Biochemist: The target is a bacterial GrpB family protein: MFETVSRIIGPYVREPVACRPHDPRSAEVARRVGEAVHHHLPETTVEHIGSTSVPGCEGKGVVDLMIPVTPEQLEPVKALLDALGFQKQVAPAGHEPWPESRPMRVGSLEHEGTRYNLHVHVIPAGSPEIEMQRRFRDRLREDPAHLEAYVARKREILAQGITNSGDYSEAKGPVIEVILKGSG

The starting minibinder is: MSLEEIFEEFSKEELKFYLRQPKEYKEAEKNGEDDDYYDFYDFDWYGDMMYHIKRLYKKSQKKQ

Computed backbone of the complex, before any changes:
Amino acid sequence: MFETVSRIIGPYVREPVACRPHDPRSAEVARRVGEAVHHHLPETTVEHIGSTSVPGCEGKGVVDLMIPVTPEQLEPVKALLDALGFQKQVAPAGHEPWPESRPMRVGSLEHEGTRYNLHVHVIPAGSPEIEMQRRFRDRLREDPAHLEAYVARKREILAQGITNSGDYSEAKGPVIEVILKGSG
Amino acid sequence: MSLEEIFEEFSKEELKFYLRQPKEYKEAEKNGEDDDYYDFYDFDWYGDMMYHIKRLYKKSQKKQ
Repeated sequence: MFETVSRIIGPYVREPVACRPHDPRSAEVARRVGEAVHHHLPETTVEHIGSTSVPGCEGKGVVDLMIPVTPEQLEPVKALLDALGFQKQVAPAGHEPWPESRPMRVGSLEHEGTRYNLHVHVIPAGSPEIEMQRRFRDRLREDPAHLEAYVARKREILAQGITNSGDYSEAKGPVIEVILKGSG
Repeated sequence: MSLEEIFEEFSKEELKFYLRQPKEYKEAEKNGEDDDYYDFYDFDWYGDMMYHIKRLYKKSQKKQ
């Protein structure tokens, strides 16, 4: 129960796949959401992941956040995100949403006259998903050749006229595999 | 952690959602219904992770 929570999160607005220039203000958007969570739940960790967490990484501009949780943290974090204004994901007909044991929440935050879509992933602390997210982010941050290869592949696929989101991700597969394997 | 070790650590619930049949997405996009899928899968960064997990699954099946 969070009686003093300001409802700072607005509606999520769906956008098509895009390869837009990196917006460096995304880091401050991530920090503001993290601060709001940390203010009410000071033992939580909020990590900025996704293309907006990597300077120079082109993408659709969604700010992706990851909150690793212990079993005790799961329900308080979900309640806080809901109180902040985040919305539950709506699954397509005939499909199940992400399970409430590993939920994803959506919303937006207005910052300096621009509205930023948000994805917040609440992930059990032992999940290998956490290490995959960190590894991909960190390798793109640290190696300009990896970043250039990833961005160039996105542009290449979109230039071919591919608009199917699944085909877009599948076509990036070989580059993603190289980045995740790296030298380690 | 090797690729196989990463794959083996995913929960059954995580695998259920990562290994979904891609044809449902293609059918939805063909019919103009893909916007309902968009915030479910994050077809940029998270879509990339989903398809990477699918590739790991395929590799694990070849070794059986």

Structural biologist: All structures and binding effects here are model predictions, and experiments might show otherwise.

Biochemist: Binder Tyr51, in helix 4, rests against target Gly166, Ser169 and Glu170. What does Tyr51 to Phe do to engagement?

Structural biologist: Probably nothing, so the starting design remains the current lead. Phe keeps those contacts, suggesting the hydroxyl is dispensable.

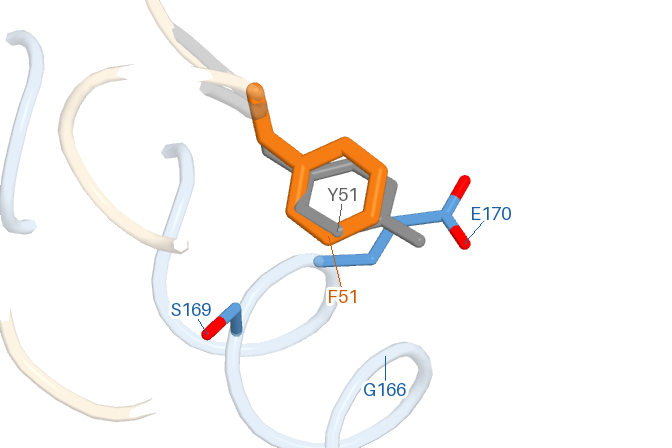
Tyr51 to Phe beside target Gly166, Ser169 and Glu170, with the old side chain gray, the new orange and target residues blue. Dashes in these pictures mark polar contacts in a single prediction; only those that persist from model to model count as bonds in the text.

Biochemist: Gly47, in the same helix, grazes target Ser169. Is Gly47 to Trp favourable or unfavourable?

Structural biologist: Neither; it looks neutral, and Gly stays. Trp packs against Ser169, apparently finding room but little to grip.

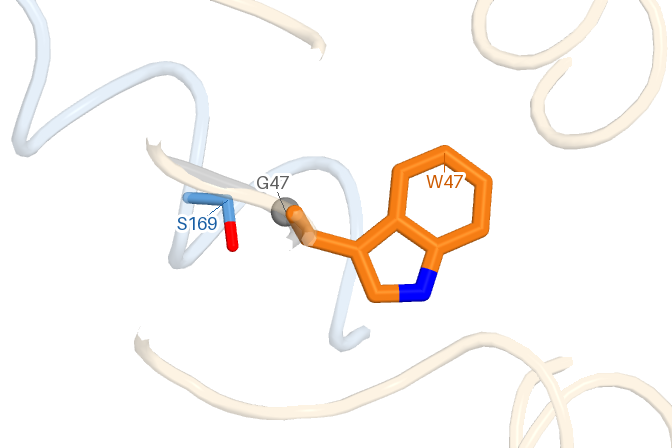
Gly47 to Trp beside target Ser169.

Biochemist: Binder Phe40 contacts target Gln89 and Trp98, Phe43 meets Ser165 and Gly166, and Trp45 nestles among Gly50, Phe136 and Leu140. Would Phe40 to Asp, Phe43 to Gln and Trp45 to Ile together hurt binding?

Structural biologist: Yes, they're predicted to hurt, and are dropped. No reliable bound arrangement emerges. Lost aromatic packing may explain it, but no single replacement can be blamed.

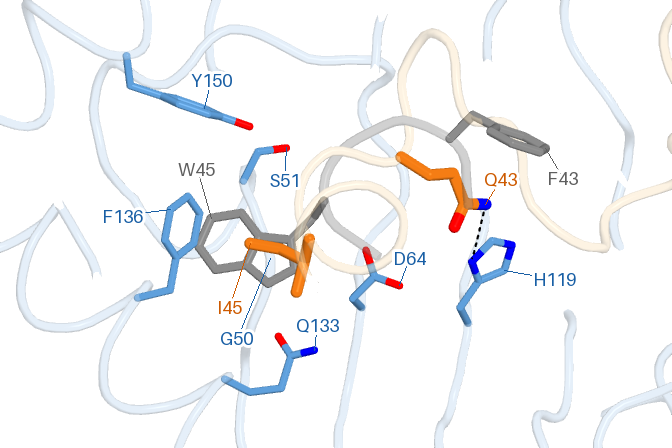
Trp45 to Ile and Phe43 to Gln, with target residues including Gly50, His119 and Phe136.

Biochemist: Glu14, in helix 2, hydrogen-bonds to target Ser127 near the like-charged Glu129. Any benefit from Glu14 to Gln?

Structural biologist: No predicted benefit or harm, so Glu stays. Gln keeps the bond without the charge, suggesting the repulsion matters little.

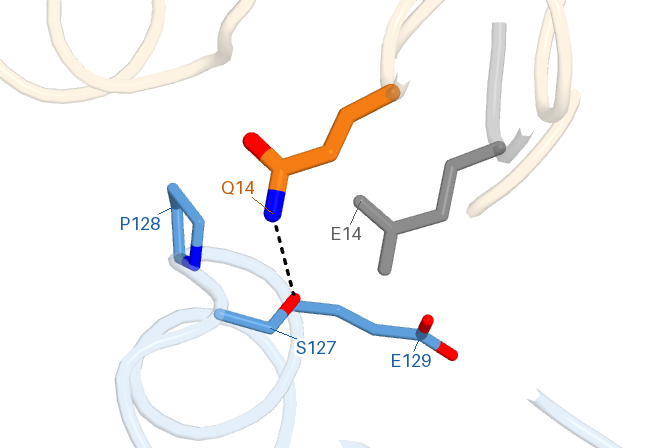
Glu14 to Gln beside target Ser127, Pro128 and Glu129.

Biochemist: Arg55, in helix 4, touches target Gly173. Is Arg55 to Tyr likely to strengthen binding?

Structural biologist: No, probably neutral; Arg stays. Tyr hydrogen-bonds to target Glu177, but bonds lost around binder helix 3 may offset that.

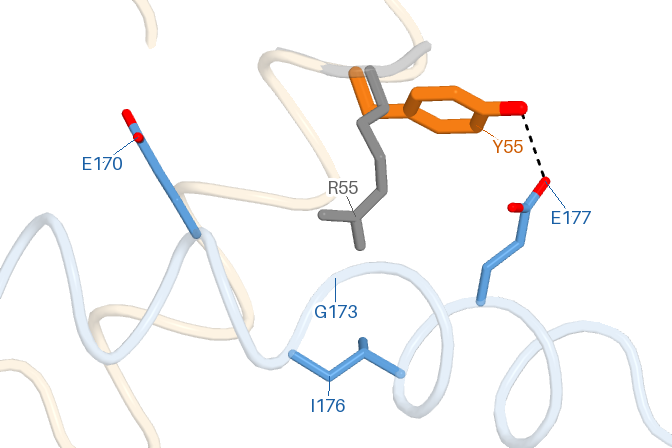
Arg55 to Tyr near target Gly173 and Glu177.

Biochemist: Asp39, in helix 3, touches target Tyr12 and forms a salt bridge with Arg14. Which way does Asp39 to Asn shift affinity?

Structural biologist: Neither way; it's likely unchanged, and Asp stays. Uncharged Asn simply lies against Arg14, so the bridge seems expendable.

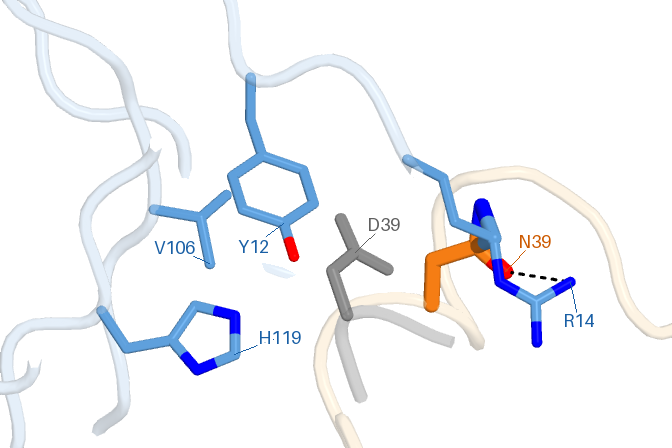
Asp39 to Asn near target Tyr12 and Arg14.

Biochemist: Glu9, in helix 1, leans on target Pro128. What follows for engagement from Glu9 to Thr?

Structural biologist: Probably no change, so Glu stays. Thr also reaches Pro128, a contact that seems to need no charge.

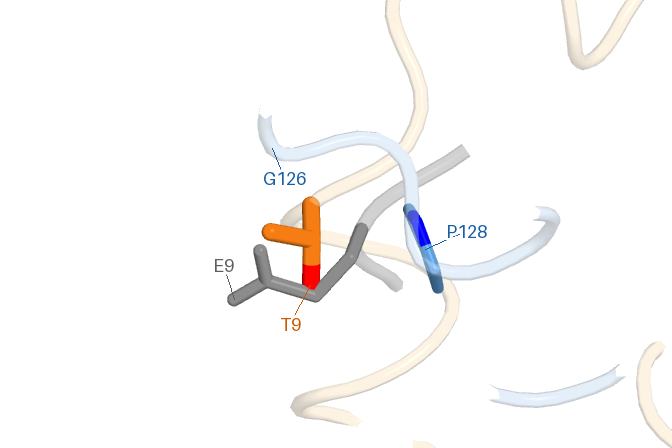
Glu9 to Thr near target Gly126 and Pro128.

Biochemist: In helix 1, Leu3 touches target Lys181 and Ile6 touches Met132, while the loop residue Phe43 meets Ser165 and Gly166. Are Leu3 to Phe, Ile6 to Leu and Phe43 to Gln jointly favourable or unfavourable?

Structural biologist: Favourable in the prediction, and this becomes the current lead. Phe3 covers target Met132 and Leu180, Leu6 spans Pro128, Glu131 and Met132, and Gln43 only brushes Ser169. Broader hydrophobic packing could explain it, though the contributions can't be separated.

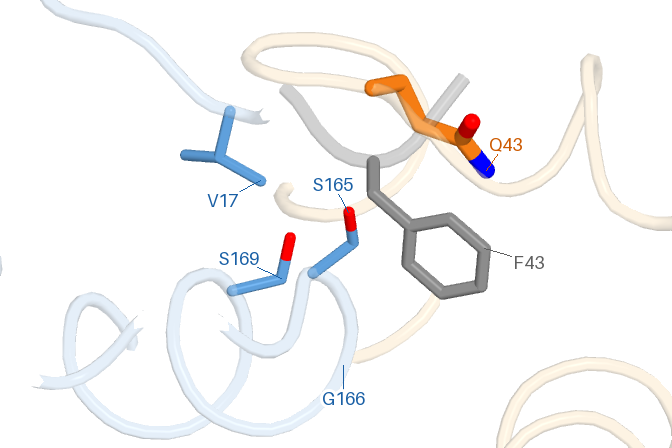
Phe43 to Gln near target Ser165, Gly166 and Ser169.

Biochemist: Binder Phe40 now meets target Gln89, Trp98 and Met104. Asp44 pairs with Lys154 and Lys172, and Tyr46 hydrogen-bonds to Arg102 and Glu129. Would Phe40 to Leu, Asp44 to Asn and Tyr46 to Ala hurt?

Structural biologist: Yes, they're predicted to hurt badly, and are discarded. The model finds no dependable complex, perhaps because rings and charge pairing disappear together.

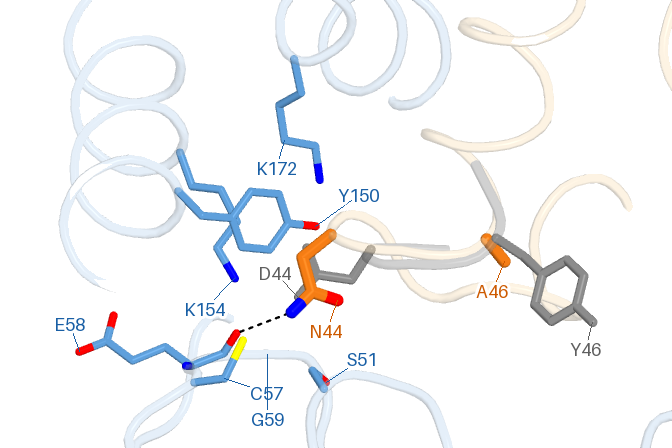
Asp44 to Asn and Tyr46 to Ala, with target residues including Tyr150, Lys154 and Lys172.

Biochemist: His52, in helix 4, lies against target Ile176, Glu177 and Leu180. Any benefit from His52 to Phe?

Structural biologist: No benefit or harm is expected; His stays. Phe touches the same residues, so either ring seems adequate.

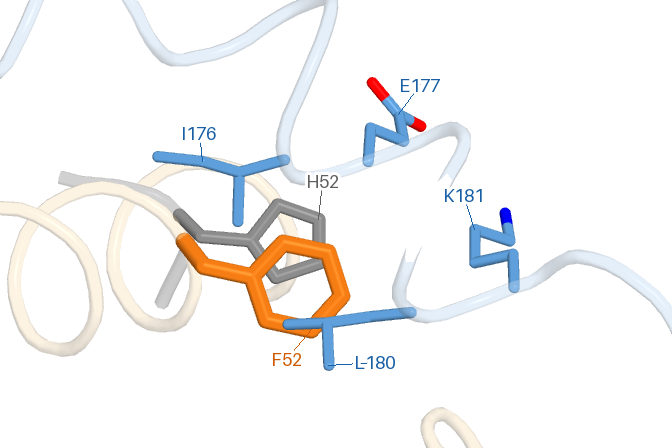
His52 to Phe beside target Ile176, Glu177 and Leu180.

Biochemist: Tyr51 still rests on target Gly166, Ser169 and Glu170. Is Tyr51 to Phe likely to strengthen the current lead's binding?

Structural biologist: Yes, likely, and it's carried forward. Its contacts are unchanged and don't explain the gain. Since it was neutral earlier, the effect may depend on the surrounding sequence.

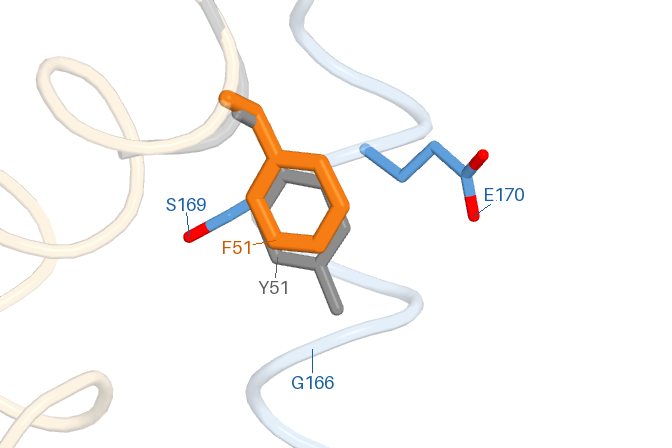
Tyr51 to Phe beside target Gly166, Ser169 and Glu170.

Biochemist: Glu24, in helix 2, touches target His95. Which way does Glu24 to Leu move affinity?

Structural biologist: Upward; affinity likely rises, and Leu is kept. It also meets His95, while nearby binder Lys26 gains contacts with target Asn164 and Gly166. Leucine may suit the ring's face, or help indirectly.

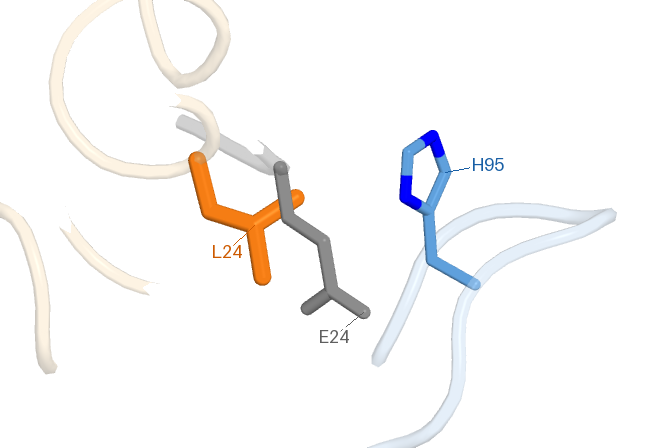
Glu24 to Leu beside target His95.

Biochemist: Tyr46, in helix 4, hydrogen-bonds to target Arg102 and Glu129 and contacts His121 and Gln133. What does Tyr46 to Val mean for engagement?

Structural biologist: Probably much weaker engagement, so Tyr stays. Val touches target Trp98 and His121, but lacks the reach and hydroxyl for those bonds. That loss may also have contributed when the design containing Ala46 fell back.

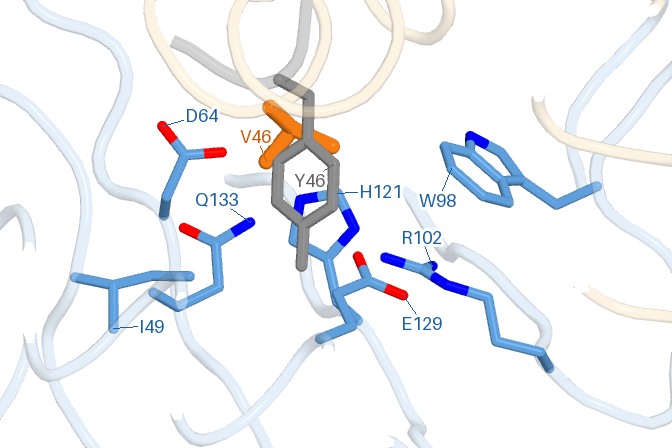
Tyr46 to Val, with target residues including Arg102, His121 and Glu129.

Biochemist: Binder Leu6 spans target Pro128, Glu131 and Met132, Glu9 touches Pro128, and the loop residue Asp35 skims Arg14. Are Leu6 to Ile, Glu9 to Gln and Asp35 to Tyr favourable or unfavourable together?

Structural biologist: Neither; they look neutral and aren't kept. Ile6 adds target Arg135, Gln9 keeps Pro128, and Tyr35 reaches Ser165 and Gly166. Binder Lys26 loses its contacts in that area, possibly cancelling any gain.

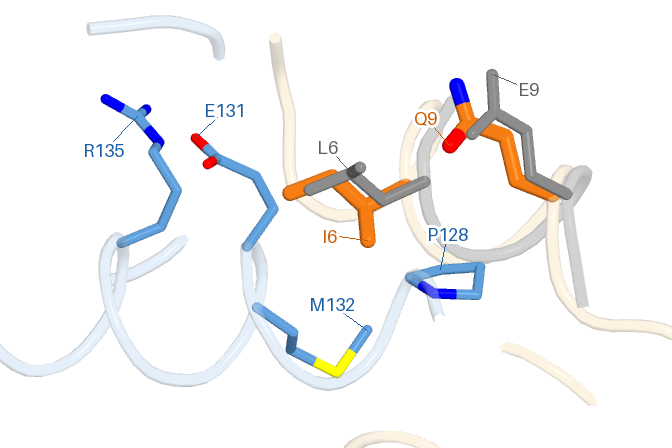
Leu6 to Ile and Glu9 to Gln near target Pro128, Glu131, Met132 and Arg135.

Biochemist: Glu9 still leans on target Pro128. Would Glu9 to Tyr hurt binding?

Structural biologist: Yes, it's predicted to hurt severely, so Glu stays. Tyr still meets Pro128, which leaves the drop unexplained locally. Binder Phe3 loses target Arg135, so the bulky ring might disturb how helix 1 sits.

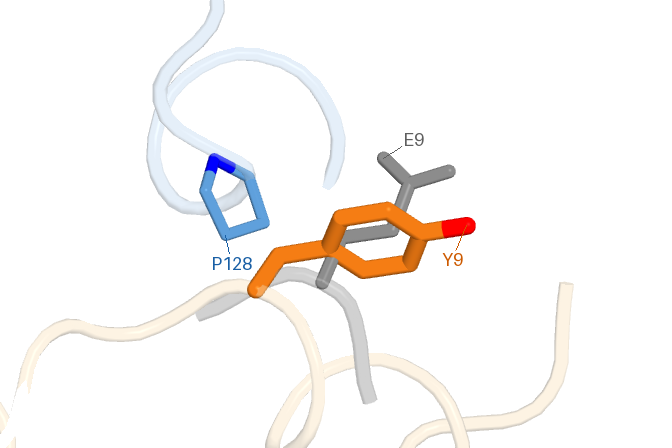
Glu9 to Tyr beside target Pro128.

Biochemist: Met49, in helix 4, contacts target Met132, Gln133 and Phe136. Any benefit from Met49 to Leu?

Structural biologist: Yes, a predicted benefit, giving a new lead. Leu keeps Met132 and Gln133 but leaves Phe136, while binder Tyr37 gains contacts with target Gln89, His95 and Glu96. The shorter, less flexible side chain may seat the binder better.

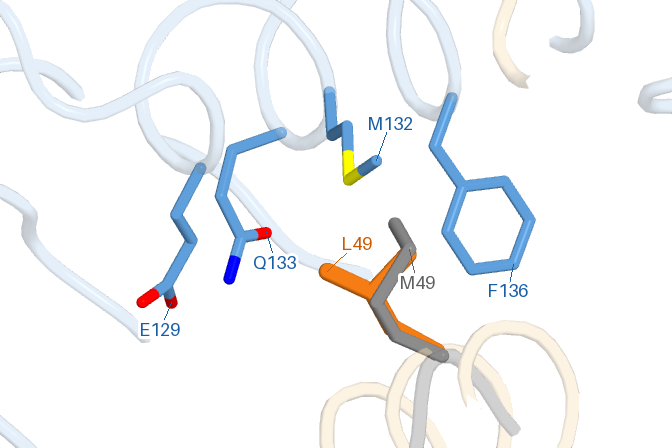
Met49 to Leu near target Met132, Gln133 and Phe136.

Biochemist: With Glu9 still against target Pro128, is Glu9 to Gln alone likely to strengthen binding?

Structural biologist: No, probably neutral, and Glu stays. Gln preserves the contact, again suggesting that size matters more than charge here.

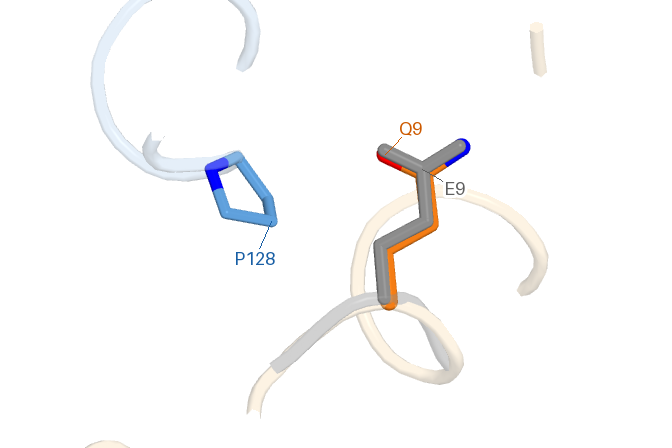
Glu9 to Gln beside target Pro128.

Biochemist: Which design comes out best overall?

Structural biologist: The one combining Leu3 to Phe, Ile6 to Leu, Glu24 to Leu, Phe43 to Gln, Met49 to Leu and Tyr51 to Phe. Its predicted binding is far better than the starting design's, with a confidently modelled interface.

Its sequence is: MSFEELFEEFSKEELKFYLRQPKLYKEAEKNGEDDDYYDFYDQDWYGDLMFHIKRLYKKSQKKQ

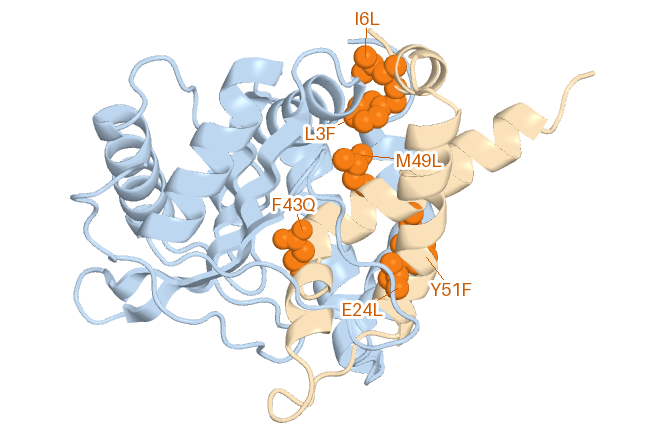
The final complex, with the target pale blue, the binder pale orange and side chains that differ from the start as orange spheres.

Biochemist: What does this target want from a binder?

Structural biologist: The predictions favour an interface centred on helix 4. Binder Tyr46 has the clearest support, offering a long aromatic side chain that hydrogen-bonds to target Glu129. Binder Trp45 packs among target Phe136, Arg137 and Leu140, Asp44 and Asp48 complement target Lys172, and Phe40 in helix 3 lies against target Trp98 and Met104. Their importance is less certain, since Asp48 is untested and the others change only in groups.

Around that core, the models favour hydrophobic residues: binder Phe3, Leu6 and Leu49 over target Met132, and Phe51 against target Gly166 and Ser169. Leu24 is favoured too, although its His95 contact is absent from the final model. Binder positions 14, 39, 47, 52 and 55 tolerate the alternatives tried without gaining from them.

The predictions argue against shrinking Tyr46, stripping several core aromatics or charges at once, and putting a bulky ring at position 9, where Glu, Gln or Thr all fit.